# A minibinder against a MaoC-like domain

The binder covered two adjoining surfaces of a MaoC-like domain-containing protein from Actinomycetota: a patch of helices and loops, and an exposed strand edge. All structures and changes in binding were computed, not measured.

Target sequence: MNTSTVKVGDELTPMSWQTGLANWNRYAAVNDEFVPIHMDDEAGCEAGFDSAFGMGNLQWSYLHNVLRRWLGGSGRILKLSCQFRSPNTRGMTVTARGAVTAVDDSGDGRRVSLDVWTEDQAGRPLAKGAAEVLLD

Starting binder: GRRRLRVVFDFAGDARDNREFRRQVARLFNRVMTELMRLPGVTARHLLPIELIMQEPAADLPPGTVRVTVEADVP

In silico complex, binder last:
């Protein structure tokens, strides 16, 4: 990207994933994260949900991916946070999005603040959060 | 919204796209969740909304360390 043209209102290019037990099980195997609530409907129900559901860390990773793709080699992530608002259930198409909310040039470099979130195919939010980056 | 659980990871070093750091975060987060759910009357749904934060520390940490801070509203 051209760091000098970044402005409030800029939208990140979205990224999407098909989600369900297959991709959750792949994530679990890669990350050694075998937790019953993500694999077994009965465990999910015992935890207070309607079924097994996807990992919160996976939602955070989707936000990291959309942010990193936008940055490329042009800066570093100072902070990435989110709240998990609703579970990722099987069959959802999850889309990660973001938008620039502030640009601050007063320090050593250009600091950019963003809103970031994931949503399902109906636009219902799953994770909502914020990021701060420092551009080169 | 009312925050039930906030977990902050302060990383000393480059936390950009390091798979090993992501795996360590996942393991630590799962340990936190497991210990909280051992408390009487606590389930994962009880802890929603959950806030997860990854950030560079405000103060120096030894290289290769992760500081984890947990804040929870419990009944």
């Amino acid at each position: 990207m051209n760091t000098s043209t970044v402005k409030v209102g800029d939208e990140l290019t979205p990224m999407s994933w098909q989600t369900g037990l297959a991709n959750w099980n792949r994530y679990a195997a890669v990350n050694d994260e075998f937790v019953p609530i993500h694999m077994d409907d009965e465990a999910g129900c015992e935890a207070g949900f309607d079924s097994a559901f996807g990992m919160g860390n996976l939602q955070w990773s989707y936000l990291h991916n959309v942010l990193r793709r936008w940055l490329g080699g042009s800066g570093r992530i100072l902070k990435l946070s989110c709240q998990f608002r609703s579970p990722n259930t099987r069959g959802m198409t999850v889309t990660a999005r973001g938008a620039v909310t502030a640009v601050d040039d007063s320090g050593d470099g250009r600091r950019v603040s963003l809103d970031v979130w994931t949503e399902d195919q109906a636009g219902r939010p799953l994770a909502k959060g914020a990021a701060e980056v420092l551009l080169d | 919204g009312r925050r039930r659980l906030r977990v902050v990871f302060d990383f000393a070093g480059d936390a950009r796209d390091n798979r090993e750091f992501r795996r360590q975060v996942a393991r630590l987060f799962n340990r936190v969740m497991t210990e909280l759910m051992r408390l009487p009357g606590v389930t994962a749904r009880h802890l929603l909304p959950i806030e997860l934060i990854m950030q560079e520390p405000a103060a120096d940490l030894p290289p290769g360390t992760v500081r984890v801070t947990v804040e929870a509203d419990v009944p």

Initially, the binder's first helix lay against target N31 to E33, and its short second helix against target A47 to F49. Binder residues 50 to 56 paired with the target strand from L78 to F84. Each variant was compared with the template, the best design up to that point.

## The second helix and the strand edge

For the A44R/L52F variant, binding was predicted to be worse. Binder A44 had touched target F49, and L52 had rested against target W60 and F84. Either larger side chain may have crowded its site, but no reliable pose emerged.

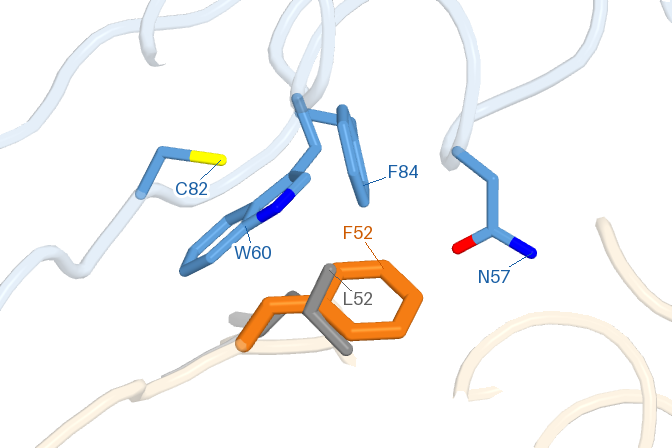
L52F beside target W60, C82 and F84, with the old side chain in gray, the new one in orange and target residues in blue. These views use one predicted model apiece and draw its polar contacts as dashes; a bond that most other predictions lack is treated as absent in the text.

R27N/R45V was predicted to be a far weaker binder than the template. Binder R27 had formed a salt bridge with target D32, which asparagine cannot do, and R45 had lain along target G48 and F49. The variant's placement was uncertain.

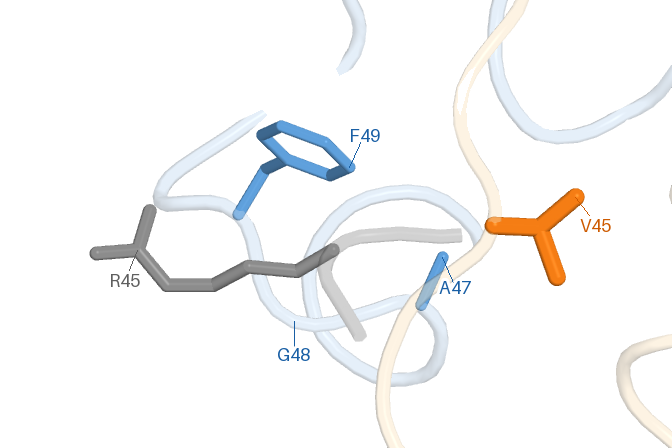
R45V near target A47, G48 and F49, overlaid on the template's pose.

Carrying R45F/P49N/E56I, the binder was expected to bind far worse. It too gave up R45, along with the charge that paired binder E56 with target R76, while P49 had only grazed target F84. With no dependable pose, the cause stayed open.

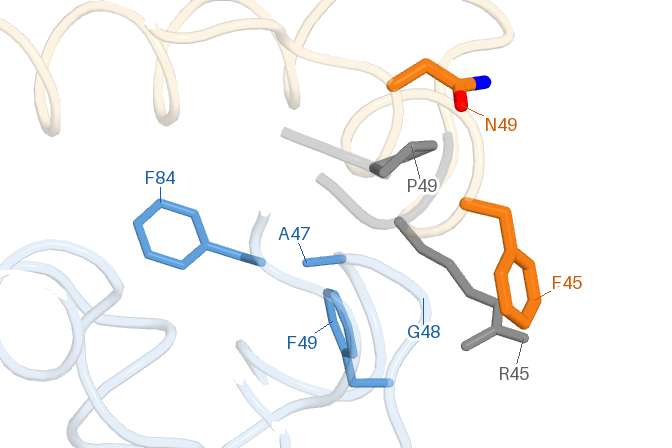
R45F and P49N near target G48, F49 and F84, overlaid on the template's pose.

With P49I/L52K/E56D, predicted binding was about the same. Binder I49 touched target Q83, D56 formed a salt bridge with target R111 instead of R76, and K52 still reached target W60. The pose shifted: binder position 52 now hydrogen-bonded to the backbone of target L80, while binder I50 took over its bond to C82. The strand had apparently slid by two residues, keeping a hydrophobic side chain in leucine's old place. The template was retained.

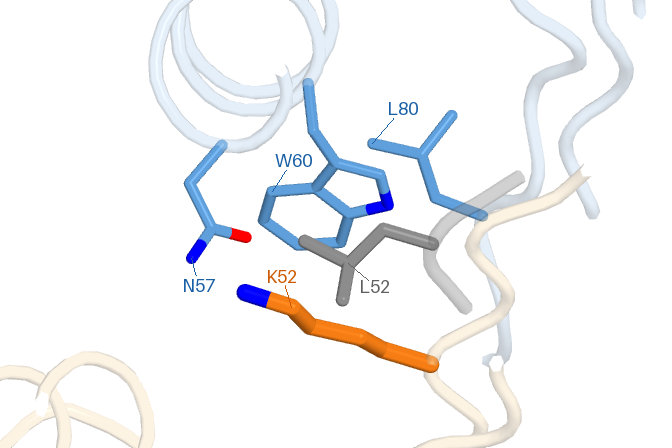
L52K near target N57, W60 and L80, with the old binder overlaid on the new pose.

F29L/L52I/E56L was a weaker binder in the prediction, and could not be placed with confidence. Binder F29 had only brushed target N57. Branching close to the backbone at 52 may have fitted poorly by target W60 and F84, and leucine at 56 could not pair with target R76.

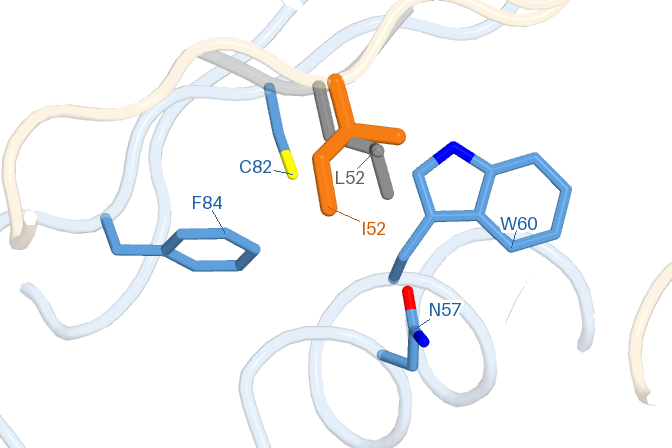
L52I beside target N57, W60, C82 and F84.

## The first helix and the ends of the strand

Carrying R22L/F29H/Q55E, the binder was predicted to bind better. Where R22 had made only glancing contacts, L22 settled against target W60 and H64, and H29 hydrogen-bonded to target N57. Binder E55 kept the contact with target K79, now with a complementary charge. Binder V25 and A26 also reached target W60 and N57, although R27 lost its salt bridge. A closer seating of the helix probably helped, but no substitution was isolated. This variant became the template.

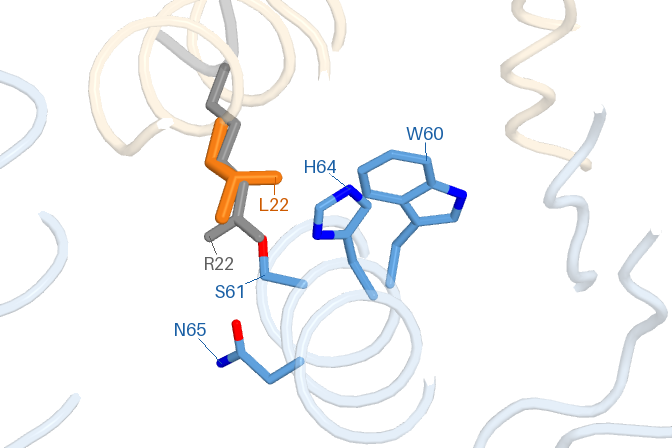
R22L among target W60, S61, H64 and N65.

For the G1S/M33E/E56Q variant, computed binding improved. Binder E33 hydrogen-bonded to target H38, where methionine had made no lasting contact, and position 1 stayed out of the interface. Binder Q56 lost the salt bridge to target R76 but kept the backbone bond to L78, so that charge pair appeared dispensable. All three substitutions were carried forward.

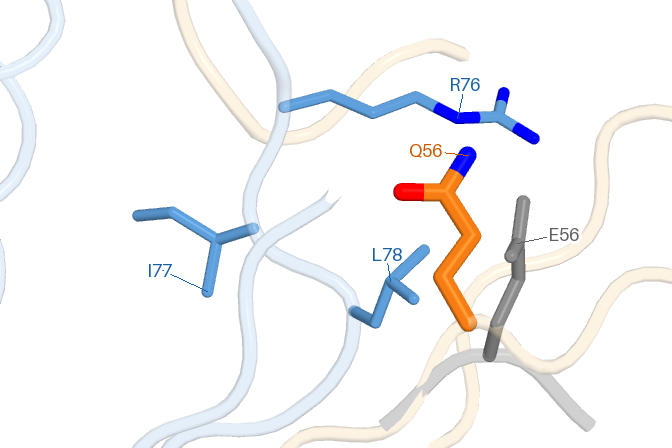
E56Q beside target R76, I77 and L78.

N30D/I50L/M54I was predicted to be a far weaker binder, with no trustworthy pose. Binder N30 had touched target E33 and hydrogen-bonded to N57, so aspartate may have been repelled by the nearby acid. Binder M54 had reached target W60 and I77, perhaps too far for isoleucine, while I50 had made little contact.

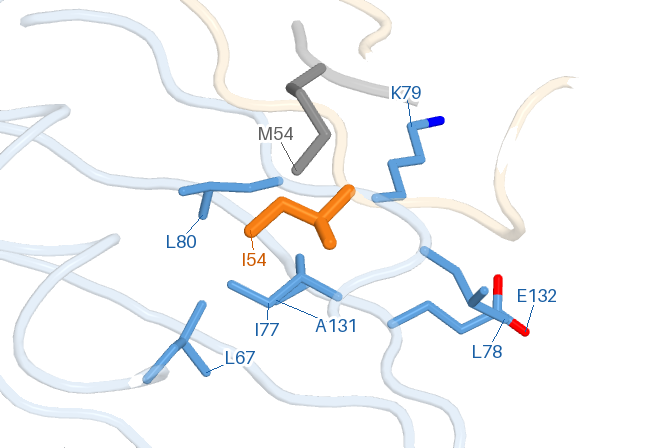
M54I near target I77, L78 and L80, overlaid on the template's pose.

Carrying P49D/L61A, the binder was expected to bind better. Binder D49 kept proline's backbone hydrogen bond to target Q83, and position 61 made no steady contact before or after. Elsewhere, binder R45 gained a hydrogen bond to the backbone of target F84, N30 gained one to target E33, and R19 met target V30, while L22 left target H64. Any benefit seemed indirect, perhaps a resettling of the second helix. This became the template.

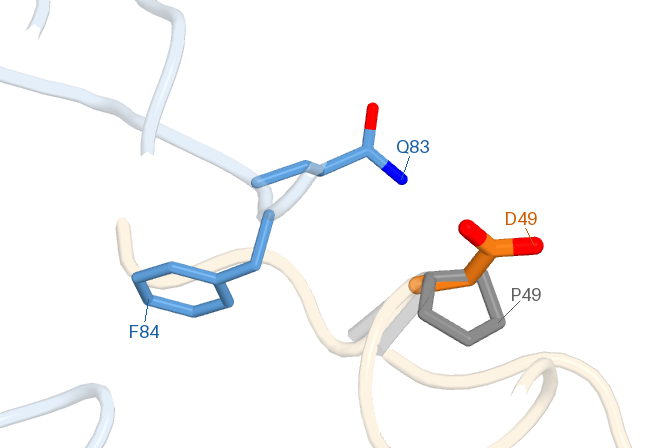
P49D beside target Q83 and F84.

## Around target F84 and W60

For the R45E/L48D/M54I variant, predicted binding was far worse. Binder R45 had hydrogen-bonded to the backbone of target F84 and R85, whereas glutamate, which cannot donate to carbonyls, held no contact. Binder L48 had nestled among target F49, F84, S86 and P87, but aspartate touched only F49 and S86. Binder I54 lost target I77. A new salt bridge from binder D49 to target R85 evidently did not compensate.

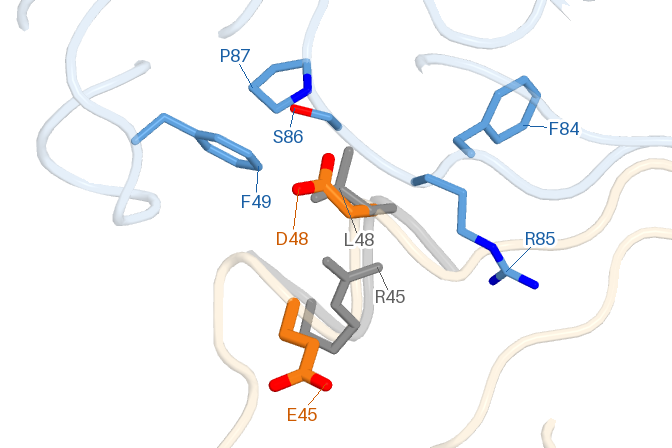
L48D and R45E near target F49, F84, R85, S86 and P87.

L28T/T43R/L52I was modelled as a far weaker binder, and its position was unresolved. Binder L28 had made no steady target contact and T43 had only skimmed target A47. The clearest interface change was at L52, which had touched target N57, W60 and F84, though the other substitutions could have disturbed the binder's fold.

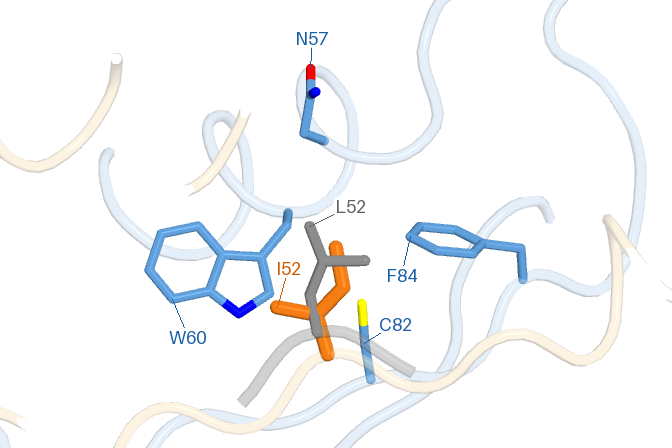
L52I near target N57, W60, C82 and F84.

Carrying A26N/L48A/E51D, the binder was predicted to bind far worse. Binder N26 added hydrogen bonds to target Y27, N57 and S61, but H29 and N30 each lost one. Binder D51 still touched target Q83. Alanine at 48 kept only target F49 and lost the backbone bond to F84, suggesting that the new polar contacts could not offset an underfilled pocket.

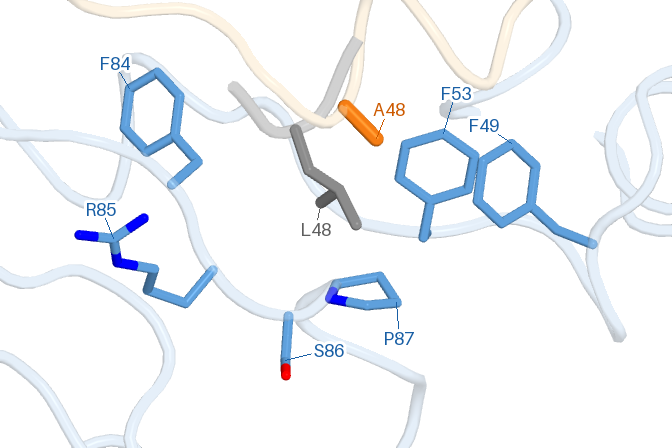
L48A among target F49, F84, S86 and P87.

## Polar contacts along the helix and strand

With E33D/E55D, computed binding was far worse, and no convincing pose was found. Both substitutions kept the charge but shortened the side chain, so binder D33 may have fallen short of target H38, or D55 of target K79. Aspartate also suits helices and strands less well than glutamate.

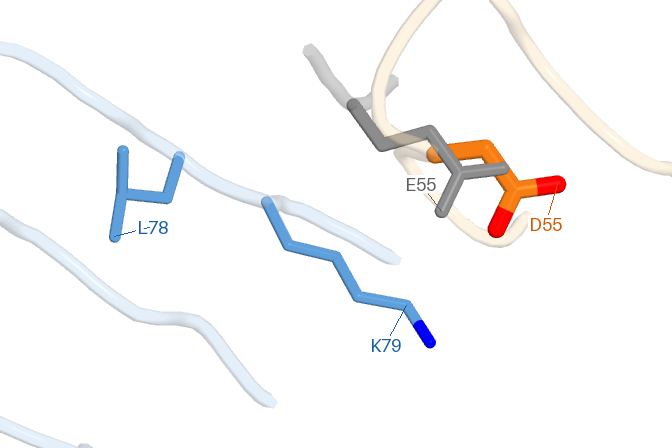
E55D beside target L78 and K79, overlaid on the template's pose.

R23Q/D49S/E51M was predicted to be a far weaker binder. Binder Q23 kept arginine's contacts with target V30 and N31, and M51 still touched target Q83, but S49 lost the backbone bond to Q83. Binder R45 and L48 both lost their bonds to target F84, so the second helix may have loosened. Binder R27 also lost a salt bridge to target E33.

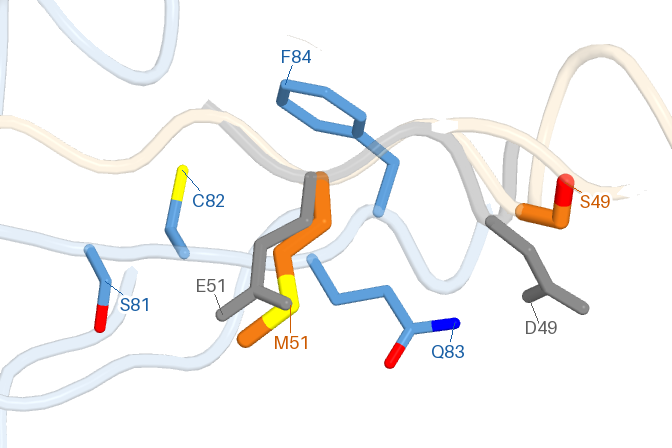
E51M and D49S along target C82, Q83 and F84.

Carrying E33M/L52V/E55Q, the binder was expected to bind far worse. Restoring methionine at 33 removed the hydrogen bond to target H38, and Q55 touched target K79 without an opposing charge. The smaller V52 kept target W60 and F84 but no longer reached N57. Each loss could have contributed.

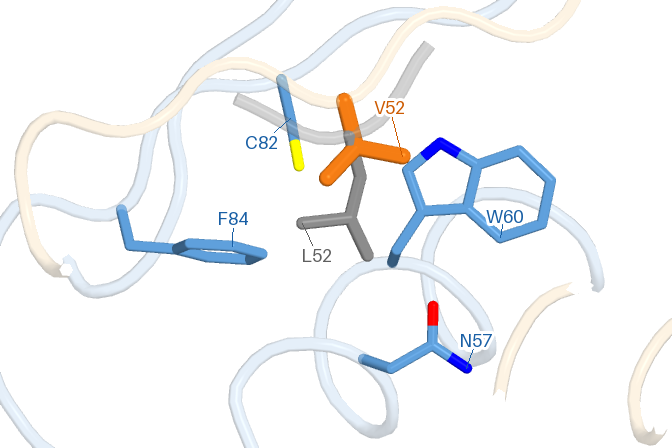
L52V beside target N57, W60, C82 and F84.

For the R23T/L48Y/E51T variant, predicted binding was far worse. Binder T23 lost the hydrogen bond to target V30, and T51 only grazed target Q83. Binder Y48 spread to target F53 and R85 but lost the backbone bond to F84, so its ring may have been too bulky to preserve the pairing.

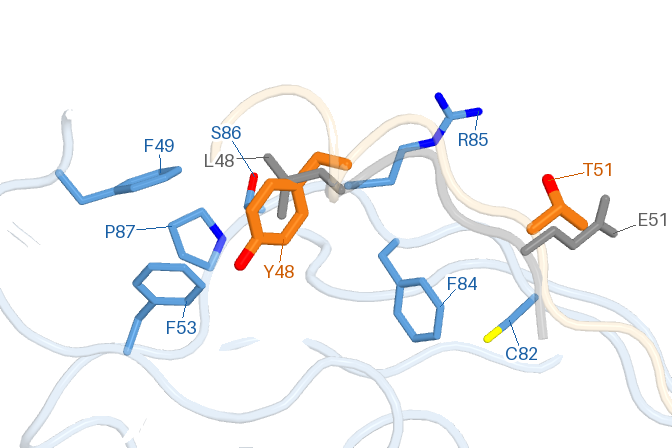
L48Y and E51T near target F49, F53, F84 and P87.

## What the target favored

The best design was the template that P49D/L61A produced. It combined G1S/R22L/F29H/M33E/P49D/Q55E/E56Q/L61A and was predicted to bind far better than the starting binder, with a confidently modelled interface.

Final binder: SRRRLRVVFDFAGDARDNREFLRQVARLHNRVETELMRLPGVTARHLLDIELIMEQPAADAPPGTVRVTVEADVP

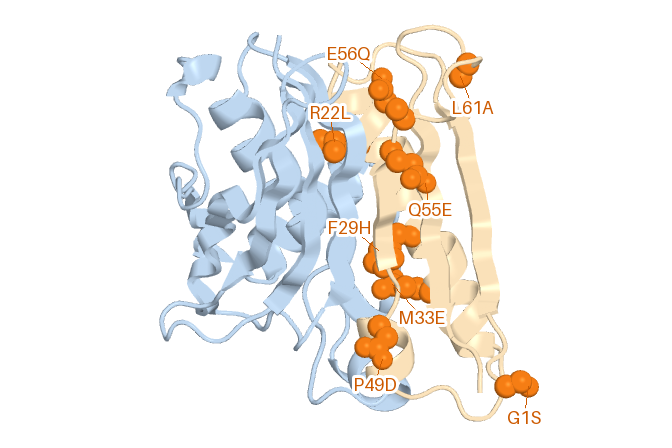
The final complex, with the target in pale blue, the binder in pale orange and side chains that differ from the start as orange spheres.

Substitutions always came in groups, so preferences at single positions remain inferences. The predictions favored backbone pairing along target L78 to F84, supported by hydrophobic side chains: binder L48 between target F49 and P87, L52 against target W60 and F84, and M54 reaching target I77. Binder F21 and V25 also covered target W60.

Around that core, they favored polar side chains with enough reach: binder H29 and N30 at target N57, binder E33 at target H38, E55 beside target K79, and R23 and R45 bonding to the target backbone. Aspartate at binder 49 and glutamine at 56 both accompanied predicted gains.

The predictions argued against replacing binder R45, shortening the glutamates at 33 and 55, putting small, charged or aromatic residues at 48, and putting β-branched ones at 52 or 54. Added contacts did not rescue variants that gave up the backbone bond between binder 48 and target F84.